Side-chain changes in a minibinder against the phosphohistidine phosphatase SixA

This site on SixA, a phosphohistidine phosphatase from Prolixibacter, presents a binder with two kinds of chemistry side by side. Arginines, histidines and aspartates, many of them in loops, lie next to a nonpolar surface of proline and isoleucine. Covering such a site means displacing water without leaving buried charges unpaired. Every structure here is computed, and every outcome rests on a predicted score for the interface, not on a measurement.

The target sequence is: MKLVVLVRHGKAEHTNDPKPDYRRNLTTRGEADATRIAEEIKPMLPQPLHLISSPANRAKQTATFFASVLDYPEDAIQEEEDLYDGLTTTEFLEMLAKTPEESDCILVFGHNPAQTILADRMLNHFDRILPTSGAVAIRFGVQSWAEIEPRSGELAFYKYPKMFR

The starting binder, 73 residues long, is: SKEELRRAIMERIREIARNVPEPGDFLRAFRRMLEGLDREKLEALKERLAGIPNGLSKREFSKLAREVWDEFD

The predicted pose of the binder on its target:
């Protein structure tokens, strides 16, 4: 069994000039939401974990808050450049196939619409929009990451900040 | 009406994405996002897309989509 958790980065600063988009930081609310969601999902994650993130500040920061809650070394978080613009389904499957086989759970920190689309493609359908700090976990009844196929996942859980208000 | 704005925005997105292979996933995601926008945001998004060239590449369209979702979602 392998678990894929798709996480949309937390709420971030507006897209105002003068800073480049990739440098926009989480807001205080984005930090709090990321921490809360990580706390809520922690007991449902099979070990060992693998964390991979877009290089954008807001995604890395979200991954860092998750890592802190999950007792995962911050310096072990893998960066994947192509998560910034978003992976196609094929590219995503290729990335999953390279995940360390000893890991049973990968957390993927990225952006919409790509994260929402990937959730929809891995499940038969998702019918939701993944909100900031939202986490959708998809279970696959496989022994190897390379065996994962589109539309073969089952929804394990879906947690988002508004649920806890 | 908001429905007319949504329809106009979706037509515009289709033209922008006409060179994107299998754009259906993007179109479904956008349609769902538009349902959550109020009139003011729909008008702003329509204006945001007005100056975008038709027929963006897959990579260009993916980048635009991320920017739009960051701005409006």
């Amino acid at each position: 069994m392998k678990l894929v958790v798709l996480v949309r980065h937390g709420k971030a600063e507006h897209t105002n000039d003068p800073k480049p988009d990739y440098r926009r930081n989480l807001t205080t609310r984005g930090e709090a939401d990321a921490t809360r969601i990580a706390e809520e999902i922690k007991p449902m994650l099979p070990q060992p974990l693998h964390l991979i993130s877009s290089p954008a500040n807001r995604a890395k920061q979200t991954a860092t808050f998750f890592a802190s809650v999950l007792d995962y070394p911050e310096d072990a978080i893998q960066e994947e450049e192509d998560l910034y613009d978003g992976l196609t389904t094929t590219e995503f499957l290729e990335m999953l196939a390279k995940t360390p086989e000893e890991s049973d759970c990968i957390l993927v920190f990225g952006h919409n619409p790509a994260q929402t689309i990937l959730a929809d493609r891995m499940l038969n359908h998702f019918d939701r929009i993944l909100p900031t700090s939202g986490a959708v976990a998809i279970r696959f009844g496989v022994q190897s990451w390379a065996e994962i196929e589109p539309r073969s996942g089952e929804l394990a859980f879906y947690k988002y900040p508004k649920m806890f208000r | 009406s908001k429905e007319e704005l949504r329809r106009a925005i979706m037509e515009r997105i289709r033209e922008i994405a006409r060179n994107v292979p299998e754009p259906g996933d993007f179109l479904r995601a956008f349609r769902r996002m538009l349902e959550g926008l109020d009139r003011e945001k729909l008008e702003a998004l329509k204006e945001r897309l007005a100056g975008i060239p038709n027929g963006l590449s897959k990579r260009e369209f993916s980048k635009l989509a991320r920017e739009v979702w960051d701005e409006f979602d």

The binder meets SixA mainly through its second and fourth helices. Helix 2 lays Asp25, Phe26 and Ala29 against target Ile117, while helix 4 brings Ala65 and Trp69 to target Pro113 and sets Arg66 and Asp70 among the target's charged residues. Each step is made from the best design so far and compared with it.

Step 1 changes tryptophan 69 to phenylalanine and scores above the starting design. The smaller ring keeps the packing against target Asn112, Pro113 and Ile129, and the residue's backbone gains a hydrogen bond to target Arg8. A phenyl ring may fit this surface more comfortably than the bulkier indole. Phe69 is carried forward.

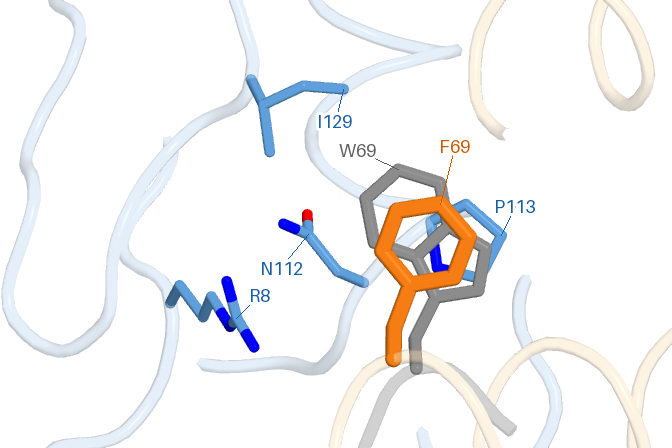
Tryptophan 69 to phenylalanine, with the old side chain in gray, the new one in orange, and target Arg8, Asn112, Pro113 and Ile129 in blue. Here and below, any dashes link polar atoms that lie close in one sampled model; the discussion ignores those that don't recur across predictions.

Step 2 combines arginine 59 to histidine, arginine 66 to methionine and phenylalanine 69 to tryptophan, and scores far below the best design so far. His59 rests on target Asp85. Met66 still lies against target Tyr84 and His111, but loses the salt bridges to target Asp21 and Asp85 and the hydrogen bond to the Tyr84 backbone. That loss is a plausible cause, though the return of Trp69 may contribute.

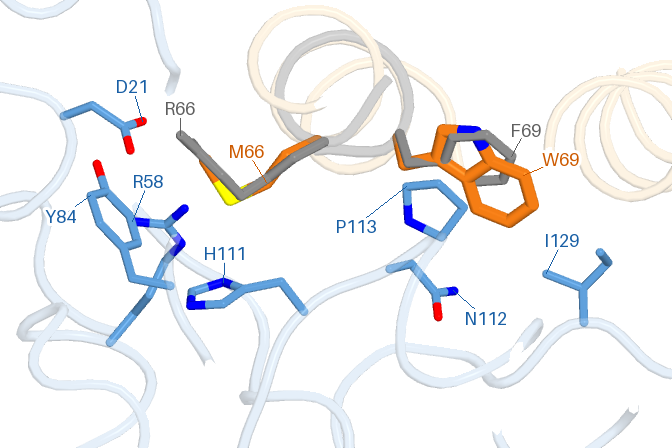
Arginine 66 to methionine and phenylalanine 69 to tryptophan, with target Asp21, Tyr84, His111 and Pro113.

In step 3, arginine 66 to tryptophan, phenylalanine 69 to isoleucine and aspartate 73 to glutamine together score far below the best design so far. The variant cannot be placed reliably on the target, so its contacts are unknown. The changes remove the charges that pair with target Asp21, Asp85 and Arg8, as well as the ring at position 69.

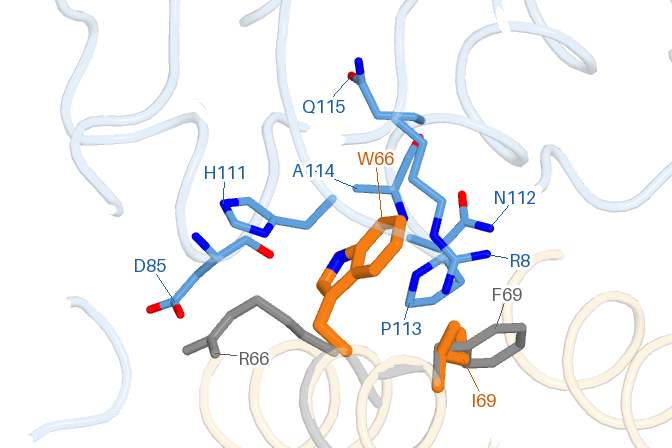
Arginine 66 to tryptophan and phenylalanine 69 to isoleucine, laid onto the earlier design's pose beside target Arg8, Asp85, His111 and Pro113.

Step 4 changes arginine 31 to alanine, lysine 58 to arginine and aspartate 73 to serine. The result scores above the best design so far. Position 31 has no lasting contact with the target, and binder residue 58 only grazes target Thr88 in either form. At the binder's C-terminus, Ser73 replaces a salt bridge to target Arg8 with a hydrogen bond. This is the clearest difference in contacts, but it cannot be credited alone. All three changes are carried forward.

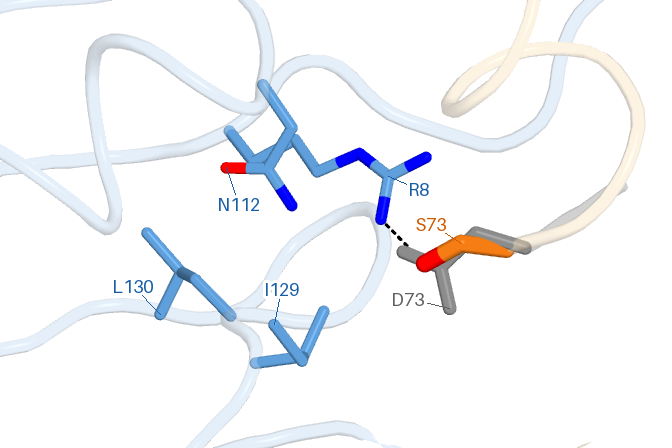
Aspartate 73 to serine, with target Arg8, Asn112, Ile129 and Leu130.

With arginine 32 to valine, arginine 59 to lysine and alanine 65 to serine, step 5 scores about level and is not kept. On helix 2, Val32 gives up the hydrogen bond to the backbone of target Asp127 but still touches target Arg128 and Ile129. Lys59 and Ser65 keep the contacts of the residues they replace. The hydrogen bond therefore appears dispensable.

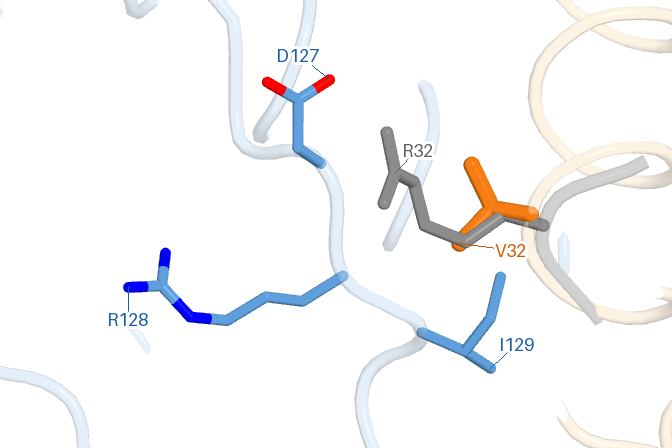
Arginine 32 to valine, with target Asp127, Arg128 and Ile129.

Step 6 makes the changes serine 57 to threonine, serine 62 to isoleucine and alanine 65 to serine, and the score is essentially unmoved. Loop residue 57 stays clear of the target, Ile62 only brushes target Asp85 and Gly86, and Ser65 remains on target Pro113. Binder Arg66 loses its salt bridge to target Asp85 without an evident net cost. The changes are set aside.

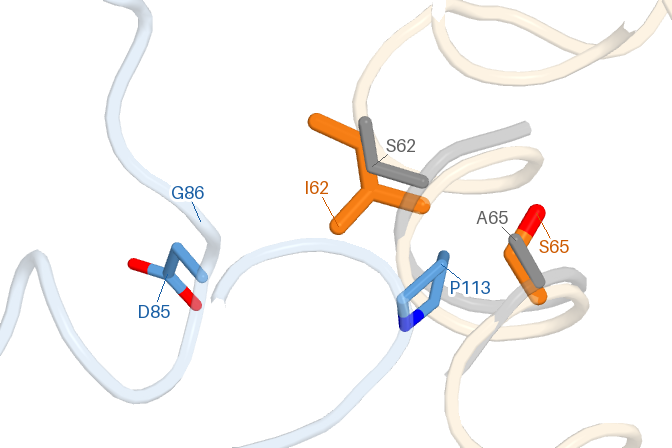
Alanine 65 to serine and serine 62 to isoleucine, with target Asp85, Gly86 and Pro113.

Methionine 33 to leucine, alone in step 7, scores on a par with the best design so far. Leucine turns a glancing contact with target Ile129 into fuller packing, but this brings no predicted benefit, and Met33 stays.

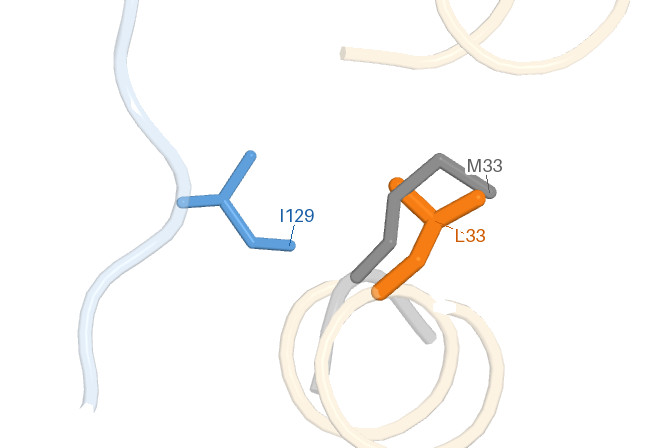
Methionine 33 to leucine, with target Ile129.

Step 8 changes aspartate 25 to proline, phenylalanine 26 to tyrosine and the binder's arginine 58 to histidine, and scores far below the best design so far. Pro25 loses the salt bridge to target Arg121, and nearby Ala29 leaves target Ile117. Tyr26 keeps the packing on target Pro113 and Ile117, and His58 settles against target Thr88. New salt bridges from binder Glu22 and Arg28 to target Arg121 and Asp120 do not compensate. Proline may disturb helix 2, or the tyrosine hydroxyl may suit its nonpolar surroundings poorly.

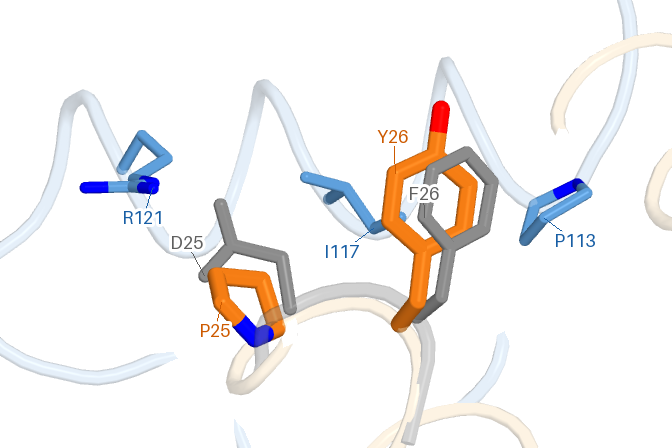
Aspartate 25 to proline and phenylalanine 26 to tyrosine, with target Pro113, Ile117 and Arg121.

Step 9 isolates alanine 65 to serine, which scores about the same. Both small side chains sit against target Pro113, and the hydroxyl finds no new partner on the target. Ala65 is retained.

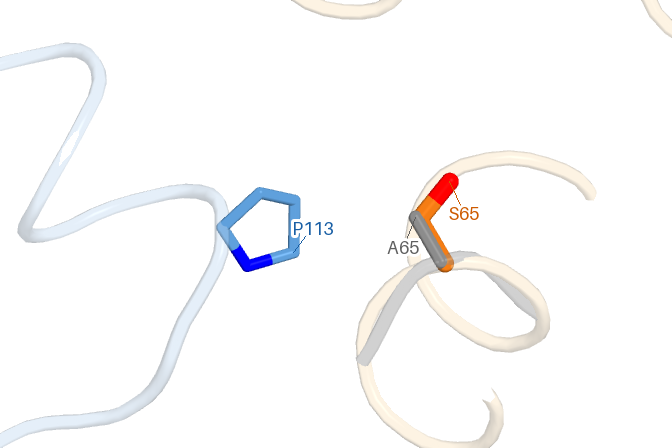
Alanine 65 to serine, with target Pro113.

Alanine 29 to methionine, aspartate 70 to tryptophan and serine 73 to tryptophan put step 10 far below the best design so far. Asp70 forms salt bridges with target Arg24 and Arg58 and a hydrogen bond with target His9, whereas Trp70 merely skims target Arg8. Trp73 trades the hydrogen bond to that arginine for packing on target Ile129, and Met29 reaches target Thr116 as the contacts of helix 2 rearrange. Removing the carboxylate from a basic cluster is a likely cost, although the added bulk may also matter.

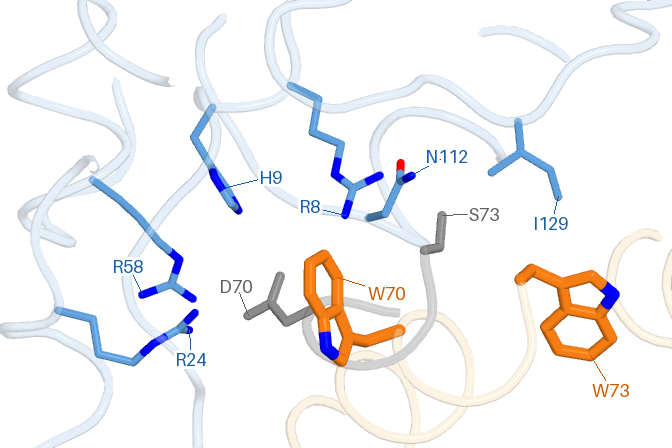
Aspartate 70 to tryptophan and serine 73 to tryptophan, with target Arg8, His9, Arg24, Arg58 and Ile129.

Step 11 brings lysine 2 to alanine, arginine 32 to lysine and lysine 63 to arginine, and scores roughly level. Position 2, on helix 1, lies outside the interface. Lys32 bonds to the target backbone at Phe126 instead of Asp127, and Arg63 adds a salt bridge to target Asp85. The extra pairing may add little because binder Arg66 already engages that aspartate. None of the changes is kept.

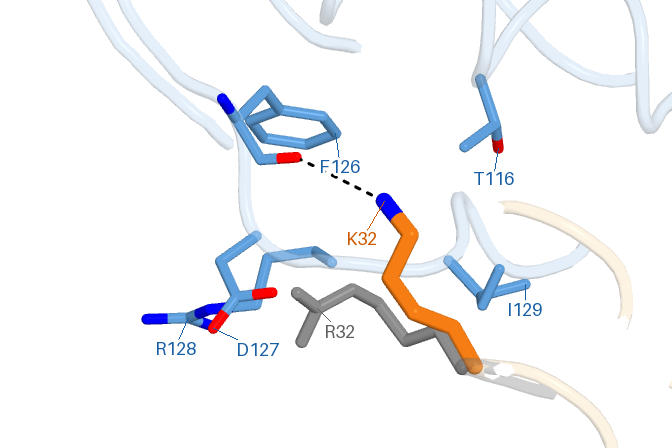
Arginine 32 to lysine, with target Phe126, Asp127, Arg128 and Ile129.

In step 12, arginine 28 to valine, methionine 33 to glutamate and alanine 65 to leucine give a score far below the best design so far. Val28 removes a positive charge near target Arg121, Glu33 remains in light contact with target Ile129, and Leu65 still meets target Pro113. These contacts do not explain the drop. Leucine may crowd a space that suits alanine and serine, or glutamate may be poorly accommodated beside an isoleucine.

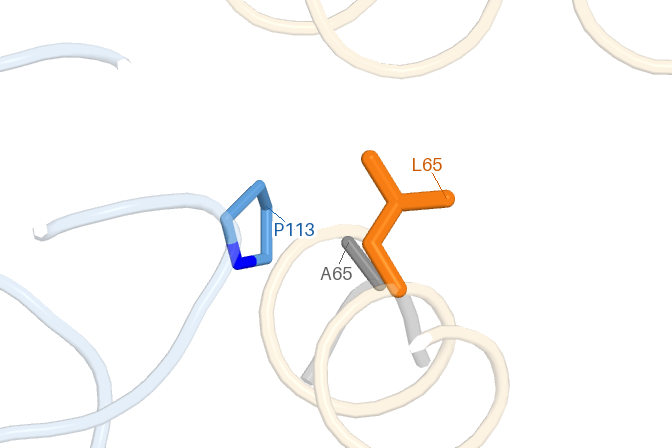
Alanine 65 to leucine, with target Pro113.

Step 13 changes only phenylalanine 69 to leucine and scores far below the best design so far. Leucine still touches target Asn112, Pro113 and Ile129, but the backbone hydrogen bond to target Arg8 disappears. Binder Ala29 and Arg32 also lose their packing on target Ile117 and Ile129, respectively. The flat ring may thus help to seat both helices in a way that a branched side chain cannot.

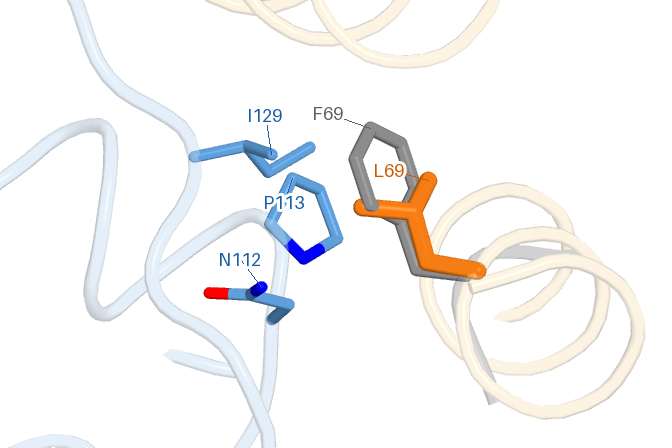
Phenylalanine 69 to leucine, with target Asn112, Pro113 and Ile129.

After arginine 66 to valine, aspartate 70 to serine and serine 73 to tyrosine, step 14 scores far below the best design so far. The binder shifts on the target, none of the new residues holds a stable contact, and Phe69 leaves target Ile129. The salt bridges of Arg66 and Asp70 probably help to fix the position of helix 4, though this step cannot separate their roles from that of residue 73.

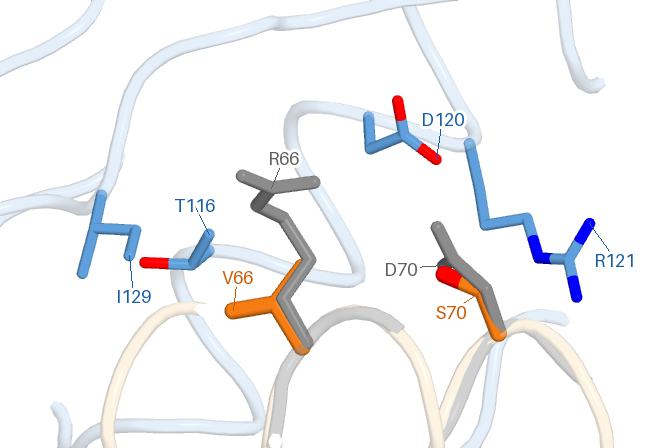
Arginine 66 to valine and aspartate 70 to serine, with the old binder laid onto the new pose near target Thr116, Asp120, Arg121 and Ile129.

Step 15 introduces arginine 32 to asparagine, lysine 63 to serine and arginine 66 to tyrosine, and scores below the best design so far. Asn32 falls out of contact, and Ser63 leaves target Asp85 to form a hydrogen bond with target Tyr84. Tyr66 keeps the bond to the Tyr84 backbone and extends its packing to target Asn112 and Pro113, but forms no salt bridges. It may replace part of what arginine provides, and new salt bridges from binder Arg58 and Arg59 to target Glu91 and Glu81 may also limit the loss.

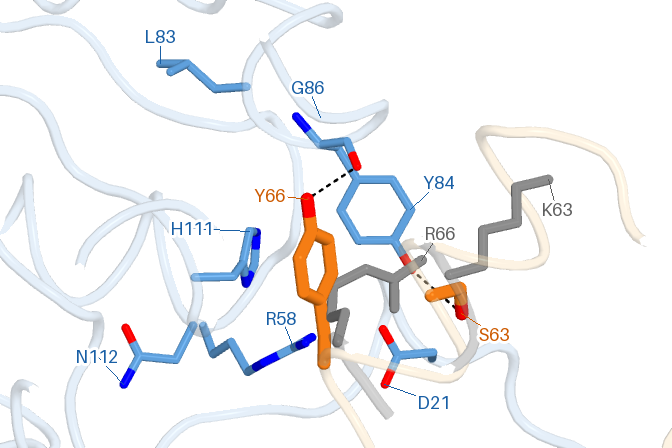
Arginine 66 to tyrosine and lysine 63 to serine, with target Asp21, Tyr84, His111 and Asn112.

Methionine 33 to tyrosine, the single change of step 16, scores below the best design so far. Tyr33 leans more fully on target Ile129, while binder Ala29 loses its contact with target Ile117. Since leucine reaches Ile129 without penalty, the larger ring may be nudging helix 2 out of place.

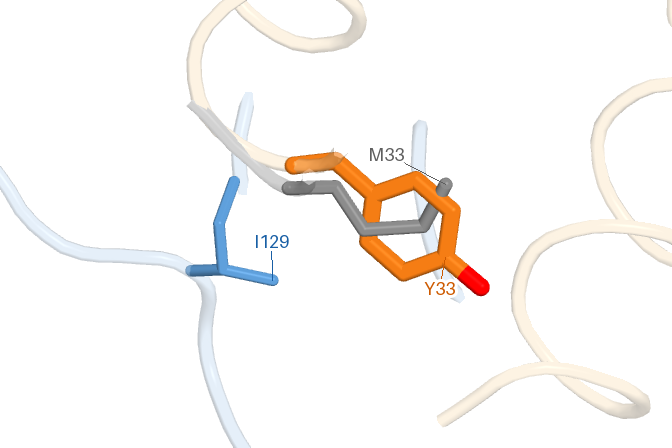
Methionine 33 to tyrosine, with target Ile129.

Step 17 takes arginine 32 to lysine by itself and scores about the same. Lysine moves the hydrogen bond from the backbone of target Asp127 to that of Phe126, and still lies against target Asp127 and Ile129. This stretch of the target seems to accept either long basic side chain, and Arg32 remains.

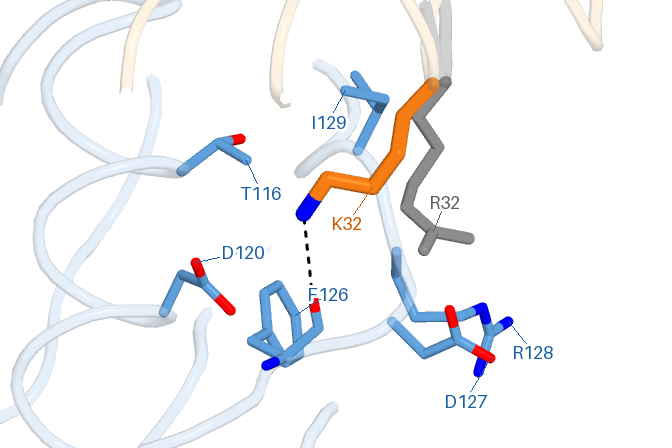
Arginine 32 to lysine, with target Asp120, Phe126, Asp127 and Ile129.

Step 18 joins phenylalanine 26 to valine, arginine 32 to glutamate and aspartate 70 to glutamate, and the variant scores below the best design so far. Glu70 preserves the bonds to target His9, Arg24 and Arg58. Val26, however, no longer reaches target Pro113, and Glu32 retains only the contact with target Ile129. The loss may therefore arise on helix 2, although a cost from the longer acid at position 70 cannot be excluded.

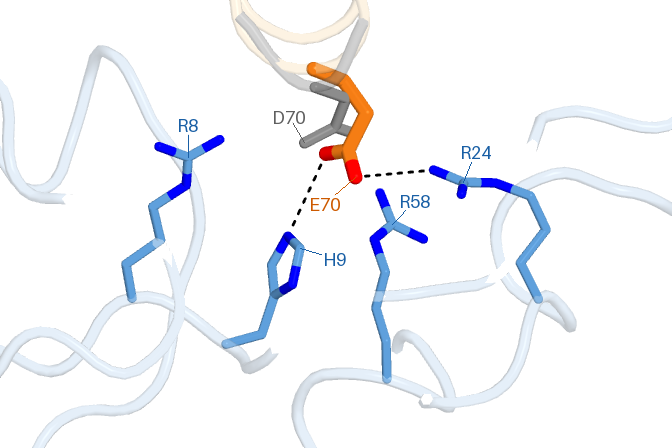
Aspartate 70 to glutamate, with target Arg8, His9, Arg24 and Arg58.

In step 19, phenylalanine 69 to valine scores far below the best design so far. Valine stays against target Asn112 and Pro113 but loses target Ile129 and the backbone hydrogen bond to target Arg8. It is probably too small to span the surface that the ring covers.

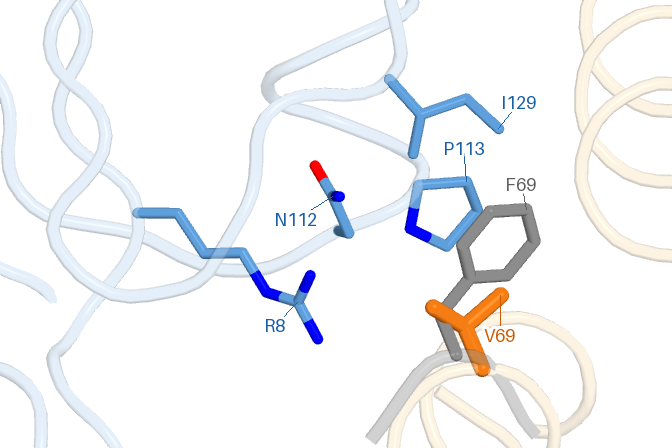
Phenylalanine 69 to valine, with target Arg8, Asn112, Pro113 and Ile129.

The best design overall comes from step 4 and carries arginine 31 to alanine, lysine 58 to arginine, tryptophan 69 to phenylalanine and aspartate 73 to serine. It scores far above the starting design, and its interface is predicted with confidence.

Its sequence is: SKEELRRAIMERIREIARNVPEPGDFLRAFARMLEGLDREKLEALKERLAGIPNGLSRREFSKLAREVFDEFS

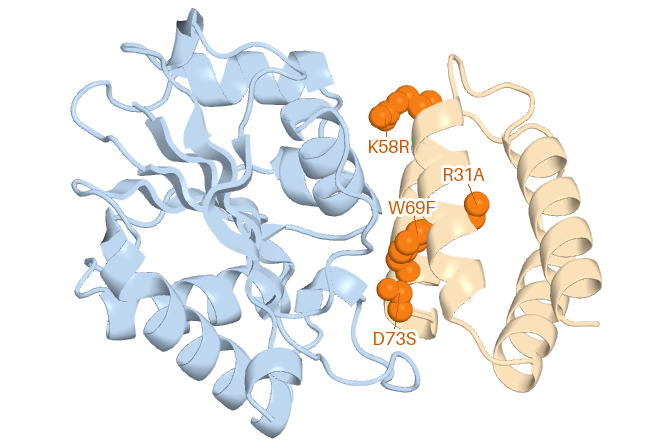
The whole final complex, with the target in pale blue, the binder in pale orange and the side chains that differ from the start as orange spheres.

The predictions favor a binder whose helix 4 places an aromatic ring between two opposite charges. The evidence is firmest at position 69, where phenylalanine on target Asn112, Pro113 and Ile129 scores above tryptophan and far above leucine or valine. Beside it, the predictions favor arginine at 66, facing target Asp21, Tyr84 and Asp85, and aspartate at 70, facing target His9, Arg24 and Arg58. Every replacement of either scores lower, though always alongside other changes. Serine at 73 suits target Arg8, but its own contribution is not isolated.

On helix 2, the favored design keeps Asp25 paired with target Arg121, and the nonpolar Phe26 and small Ala29 on target Ile117. Position 32 tolerates arginine, lysine or valine, position 33 methionine or leucine, and position 65, on helix 4, alanine or serine. The predictions argue against aliphatic side chains at 69, tyrosine at 33 and removing the charge at 66 or 70, and less certainly against proline at 25, an acid at 33 or bulk at 65.